The starting design was a nanobody directed at a DUF3833 domain-containing protein from Caulobacter.

Target sequence: MIWRRGERAHVDGDSFEPARLFRPESFFLGRTEGWGVAKGPFGQIVRRCRIHTEGRLDEAYQALHLDELFVWDDGGQEEWRWAMRRGMDGRYAAAEALVGSGIEGRYDGCDYVLSFLRPVQPKGPRFRFVTRFTLLAPDVAMKSVRLSLFGAPIASMVAFHRQID

Starting nanobody: QVQLQESGGGLVQAGGSLRLSCAKSGRTSSNYSMGWFRQAPGKEREFVAAISSLFDIANYADSVKGRFTILRDKGMNTAYLQMNSLEPEDTAVYYCAAWGYSSDDGGFQFFWGQGTQVTVSS

The two are predicted to dock like this:
Amino acid sequence: MIWRRGERAHVDGDSFEPARLFRPESFFLGRTEGWGVAKGPFGQIVRRCRIHTEGRLDEAYQALHLDELFVWDDGGQEEWRWAMRRGMDGRYAAAEALVGSGIEGRYDGCDYVLSFLRPVQPKGPRFRFVTRFTLLAPDVAMKSVRLSLFGAPIASMVAFHRQID
Amino acid sequence: QVQLQESGGGLVQAGGSLRLSCAKSGRTSSNYSMGWFRQAPGKEREFVAAISSLFDIANYADSVKGRFTILRDKGMNTAYLQMNSLEPEDTAVYYCAAWGYSSDDGGFQFFWGQGTQVTVSS
Repeated sequence: MIWRRGERAHVDGDSFEPARLFRPESFFLGRTEGWGVAKGPFGQIVRRCRIHTEGRLDEAYQALHLDELFVWDDGGQEEWRWAMRRGMDGRYAAAEALVGSGIEGRYDGCDYVLSFLRPVQPKGPRFRFVTRFTLLAPDVAMKSVRLSLFGAPIASMVAFHRQID
Repeated sequence: QVQLQESGGGLVQAGGSLRLSCAKSGRTSSNYSMGWFRQAPGKEREFVAAISSLFDIANYADSVKGRFTILRDKGMNTAYLQMNSLEPEDTAVYYCAAWGYSSDDGGFQFFWGQGTQVTVSS
């Protein structure tokens, strides 16, 4: 904290590094912790969560296996289980336990973007998920998720992840 | 489990008005957003209007803006769709939906109604 003399002081360290490419196999290897908010269709915050991820590399297959645990502020928990593999063309192929295989990731600038259809509940509709990862620092990423159905915005989420090992 | 029942559909002349109702029942939460979707013959289901669980913020598809109004009662269990200046292109089965996070279930939930027919004759 910098003392002020009648004017606001400049805070050192406010410069930013140039944008870097987000690489899921690098960022999620090992463990991360995250903090997120779930939002309704119009941006209102309705729930908060902690997120825990654990990723390991299957060296024989060159695939990242990622377990993702959401712990919601009302005590609810959700688990997502991923496998991700970089193909020969530099594109990522992904699979998720309820989606199956065939999810493609692609870059939008330095951001990594996934789009897929997934149910949230048994026999429920399959929602369009669009997930974007933005690298904010070498060990910090922002994750944004948009959930839609037939073009309607249904829900969204913003989370920040930090590598912890 | 949430159950949704639509009512108020029917036949109406072009230029006319109609009001749909959707009653939410069963194990429910006041935190649910509610909305309307429609499916015309031979077309995919499409969004019409939604009203948030908080502050009653409404959103509309471009094709119905200015003609349709979504409202919700104070008890948060009934949503209404006021449809004015109806056109033959509004002919469809209209489906109510409710969604949000349930504290009892600890997760995201989404429910459809059974649908109600709206027919606009020229």

Every structure and outcome here is a model's prediction, and none was measured in a lab. Residues are numbered sequentially along each chain, not by an antibody scheme.

The nanobody sat against the target mostly through aromatic side chains. In its CDR3 loop, Trp99, Phe108 and Phe110 covered a hydrophobic surface including the target's Val120, Phe127, Leu149 and Ile154, while Tyr101 lay by target Val46 and Arg47. CDR2 gathered around the target's Phe42, and framework residues around its Phe150.

The first mutant, Ser53Thr/Ala58Leu/Phe108Tyr, was predicted to be strongly unfavorable. Phe108 had nestled among the target's Val120, Phe127, Leu147 and Ile154, whereas the two CDR2 positions had little or no contact. Burying a tyrosine hydroxyl there could be costly, but the mutant could not be placed reliably, and no single mutation can be blamed.

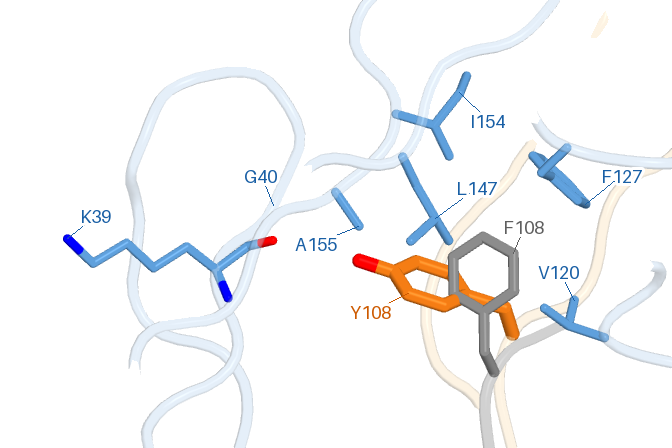
Phe108Tyr near target Val120, Phe127, Leu147 and Ile154, with the old side chain gray, the new one orange and target residues blue. These views use one predicted model apiece and draw its polar contacts as dashes; the description keeps to bonds found in a majority of the models.

With Tyr101Phe, predicted affinity sank below that of the current lead, still the starting design. The tyrosine had rested on target Ala38, Val46 and Arg47, and without its hydroxyl the model found no convincing arrangement. A polar tip may suit this spot.

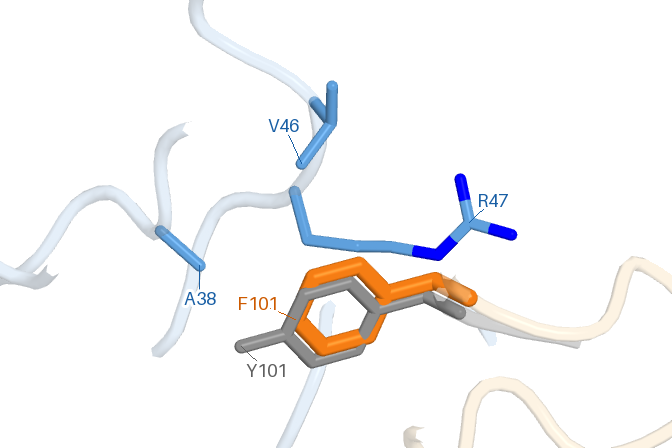
Tyr101Phe beside target Ala38, Val46 and Arg47.

For Ile57Leu in CDR2, the model's call was no real difference. Both side chains touched target Phe42, suggesting that either hydrophobic shape would serve. The starting design stayed.

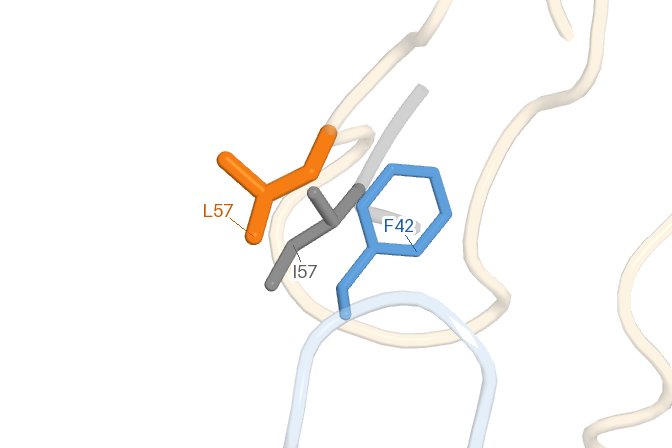
Ile57Leu next to target Phe42.

Gly106Lys/Gly107Ser/Phe108Trp was computed to be sharply affinity-reducing. The two CDR3 glycines had only brushed the target, and no dependable pose emerged afterward. Tryptophan may have crowded Phe108's niche, or the loop may have needed glycine's flexibility.

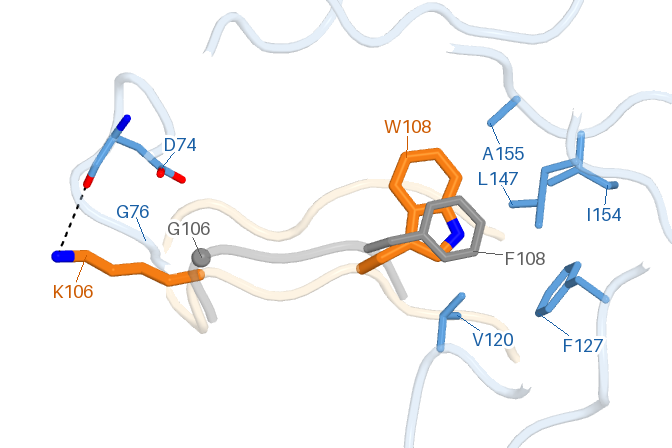
Phe108Trp and Gly106Lys with target Asp74, Gly76, Val120, Phe127 and Ile154.

After Ser33Thr/Ile57Leu/Tyr101Phe, the nanobody was expected to bind tighter, and this mutant became the current lead. In CDR1, Thr33 rested on target Pro41, which serine had only grazed, while Leu57 and Phe101 kept their predecessors' partners. Threonine's extra methyl is a plausible explanation, since neither other mutation had helped alone, but the three may have depended on each other.

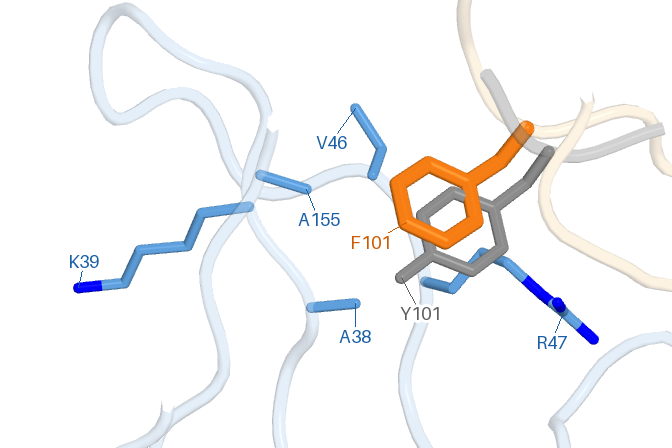
Tyr101Phe among target Ala38, Lys39, Val46 and Arg47.

The model said Ser103Arg strengthened the interface, and it was carried forward. This CDR3 serine had scarcely reached target Asp74, whereas arginine lay against it. A long, positively charged side chain is a natural partner for an acidic loop residue, which probably explains the gain.

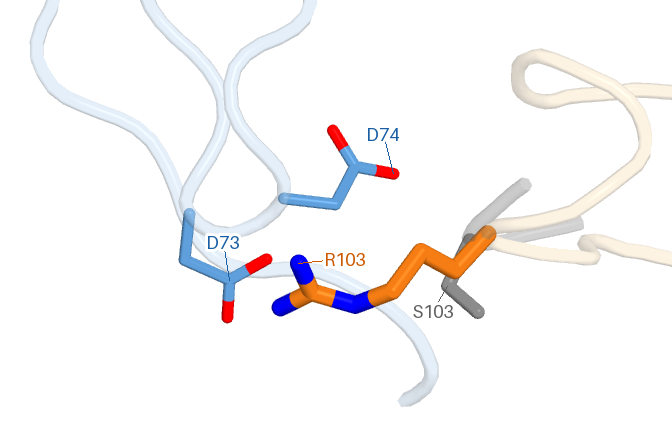
Ser103Arg beside target Asp73 and Asp74.

Phe101Tyr/Gly107Asn/Phe108Gln came out unfavorable in the prediction. Gln108 kept target Val120 but lost Phe127 and Ile154, and neighboring Gln109 gave up its hydrogen bond to target Gln121. New contacts, including Tyr101 with target Ala38 and Phe110 with target Ile154, apparently could not offset a polar side chain in a greasy site.

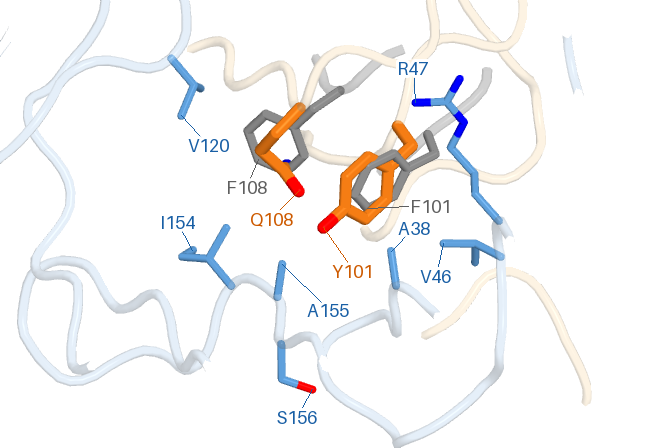
Phe101Tyr and Phe108Gln with target Val46, Arg47, Val120 and Ile154.

The Gly106Lys mutant's modelled affinity stayed level with the current lead, and it was not kept. Lysine reached target Gly76, where glycine had no lasting partner, so an added contact need not bring a benefit.

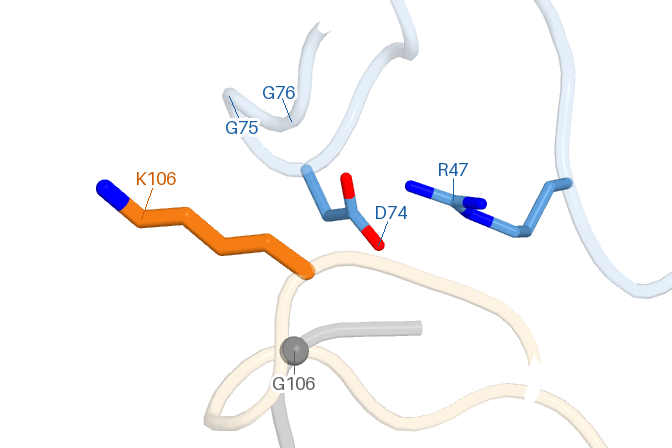
Gly106Lys near target Arg47, Asp74 and Gly76.

For Phe101Tyr/Phe110Tyr, the computed call was much worse. Phe110 had lain against target Pro125, Phe127 and Leu149, with its backbone hydrogen-bonded to target Gln121. Those nonpolar neighbors may not accommodate a hydroxyl, though with two mutations and no trustworthy pose, that remains an inference.

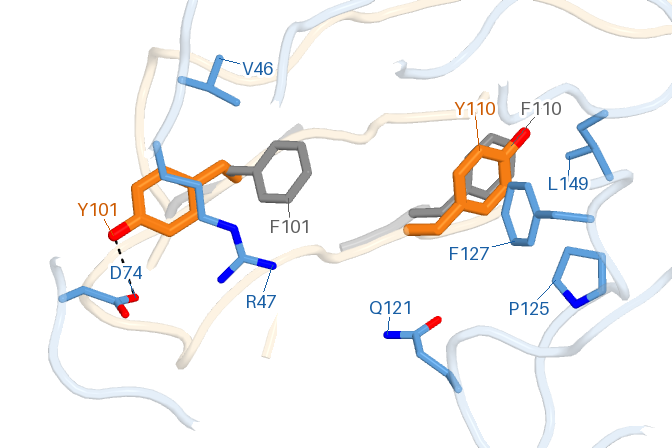
Phe110Tyr and Phe101Tyr with target Val46, Arg47, Pro125, Phe127 and Leu149.

Phe101Tyr/Gly107Tyr/Phe108Val was predicted to be heavily affinity-reducing. Tyr101 added target Ala38 and Ala155, and Tyr107 reached target Glu78 and Val120. But the short Val108 only skimmed the patch phenylalanine had filled, and Gln109 again lost its hydrogen bond. Contacts around the rim seemed a poor exchange for a filled center.

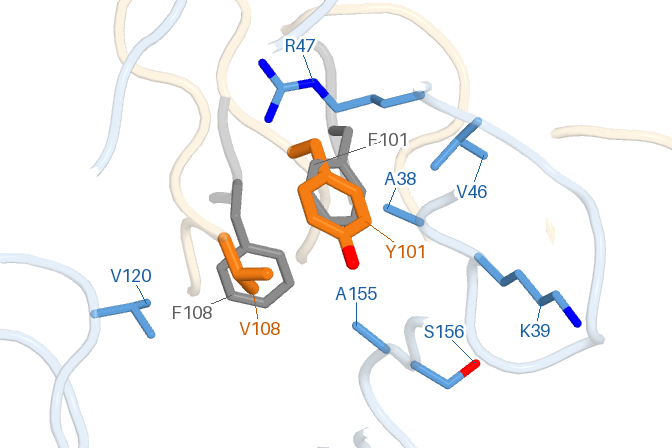
Phe101Tyr and Phe108Val near target Val46, Arg47, Val120 and Ala155.

After Trp99Ile, the nanobody was expected to bind far more loosely. Tryptophan had spanned target Pro41 and Ile154 and hydrogen-bonded to the latter's backbone. Isoleucine has neither the broad ring nor its NH donor, which may be why the model could not settle on a placement.

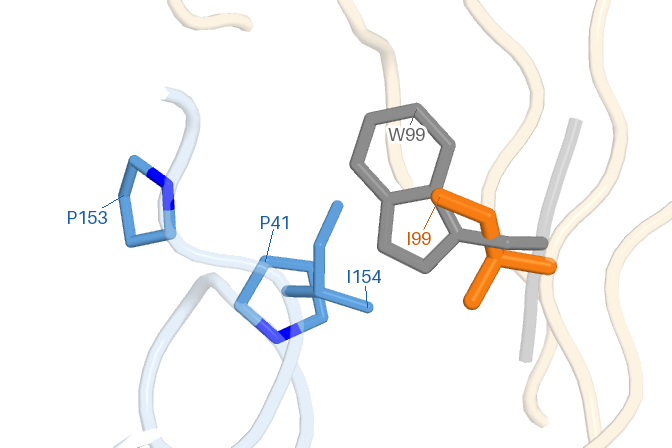
Trp99Ile beside target Pro41, Pro153 and Ile154.

According to the model, Arg103Lys/Phe110Trp greatly weakened the interface. No reliable pose showed what became of Arg103's contact with target Asp74 or Phe110's hydrophobic seat. Lysine kept the charge with less reach, and tryptophan may have been too bulky, so either could have contributed.

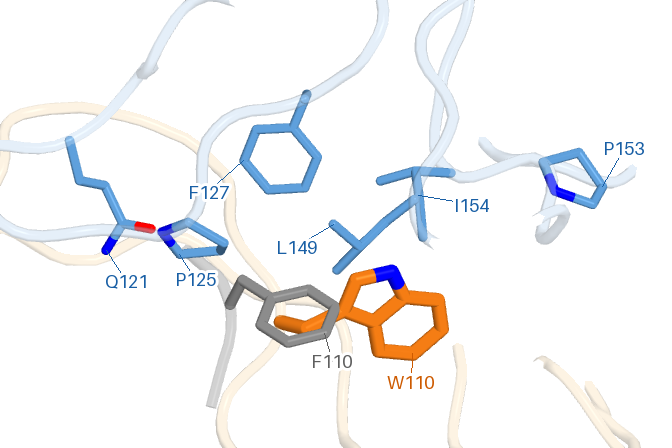
Phe110Trp, overlaid on the earlier design's pose, with target Gln121, Pro125, Phe127 and Leu149.

Ala50Pro/Ile51Phe/Leu54Met, all in CDR2, was computed to be unfavorable. Met54 lost leucine's contact with target Gln44, and neither Pro50 nor Phe51 gained a firm partner. Phe55 picked up target Phe42, but Asn59 left it and Trp99 left target Pro41, suggesting an unhelpful shift of the loop.

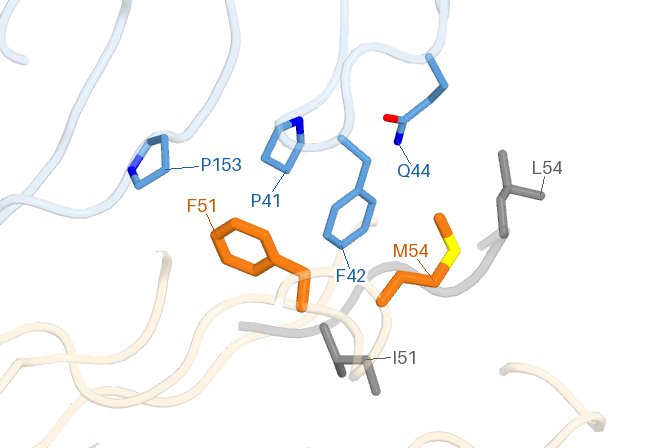
Ile51Phe and Leu54Met near target Pro41, Phe42 and Gln44.

The Phe101Leu mutant's predicted affinity fell below the current lead's. Leucine still touched target Val46 and Arg47, so the local contacts do not explain the drop. Elsewhere, Trp99 lost target Pro41 while Phe108 gained target Leu147, hinting that a flat ring at 101 helped position CDR3.

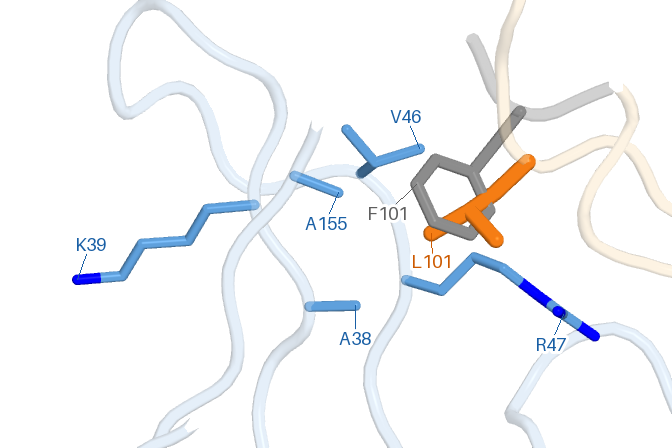
Phe101Leu among target Ala38, Val46 and Arg47.

For Asn59Leu/Phe101Tyr, the model's call was better, making this the current lead. Leu59 offered target Phe42 a hydrophobic neighbor in place of a polar amide. Tyr101 kept target Val46 and Arg47 and added a hydrogen bond to Asp74, while framework Phe47 gained target Gly151. Both mutations made chemical sense, but their contributions could not be separated.

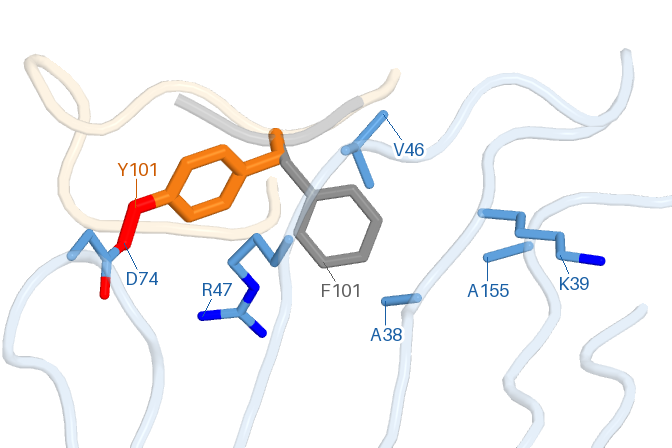
Phe101Tyr with target Val46, Arg47 and Asp74.

Thr33Ser/Gln109Asn was modelled as affinity-reducing. Without the methyl group, Ser33 hardly reached target Pro41, whereas Asn109 preserved the hydrogen bond to target Gln121 and also leaned against it. That points toward position 33, although neither mutation was tested alone.

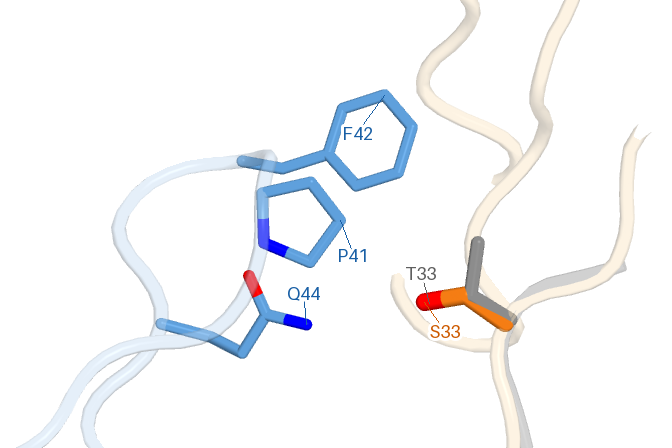
Thr33Ser beside target Pro41, Phe42 and Gln44.

The best design overall carried Ser33Thr/Ile57Leu/Asn59Leu/Ser103Arg, with position 101 back at its original tyrosine. It was predicted to bind far better than the start, with moderate confidence in the modelled interface.

Final nanobody: QVQLQESGGGLVQAGGSLRLSCAKSGRTSSNYTMGWFRQAPGKEREFVAAISSLFDLALYADSVKGRFTILRDKGMNTAYLQMNSLEPEDTAVYYCAAWGYSRDDGGFQFFWGQGTQVTVSS

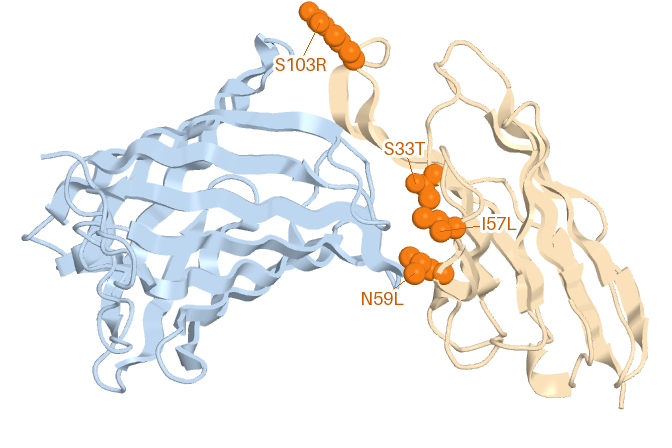
The final complex, with the target pale blue, the nanobody pale orange and side chains that differ from the start as orange spheres.

Against this target, the predictions favored an aromatic core in the binder's CDR3: tryptophan at 99 to cover target Ile154 and bond to its backbone, and phenylalanines at 108 and 110 for the hydrophobic surface around target Phe127. Framework Phe37, Arg45, Phe47 and Trp112 met the target's Leu149 to Ala152 stretch, though they were never varied.

Around that core, the favored combination put threonine at 33 against target Pro41 and aliphatic side chains at 57 and 59 against target Phe42. Polar groups fitted where they had partners, with Tyr101 and Arg103 engaging target Asp74 and Gln109 bonding to target Gln121.

The predictions argued against trading the rings at 99 or 101 for aliphatic side chains, and against remodelling CDR2 at 50, 51 and 54 together. Every mutant that replaced Phe108 or Phe110 also fared worse, always alongside other mutations, so the cautious reading is to avoid extra bulk or polarity at both positions and a smaller side chain at 108.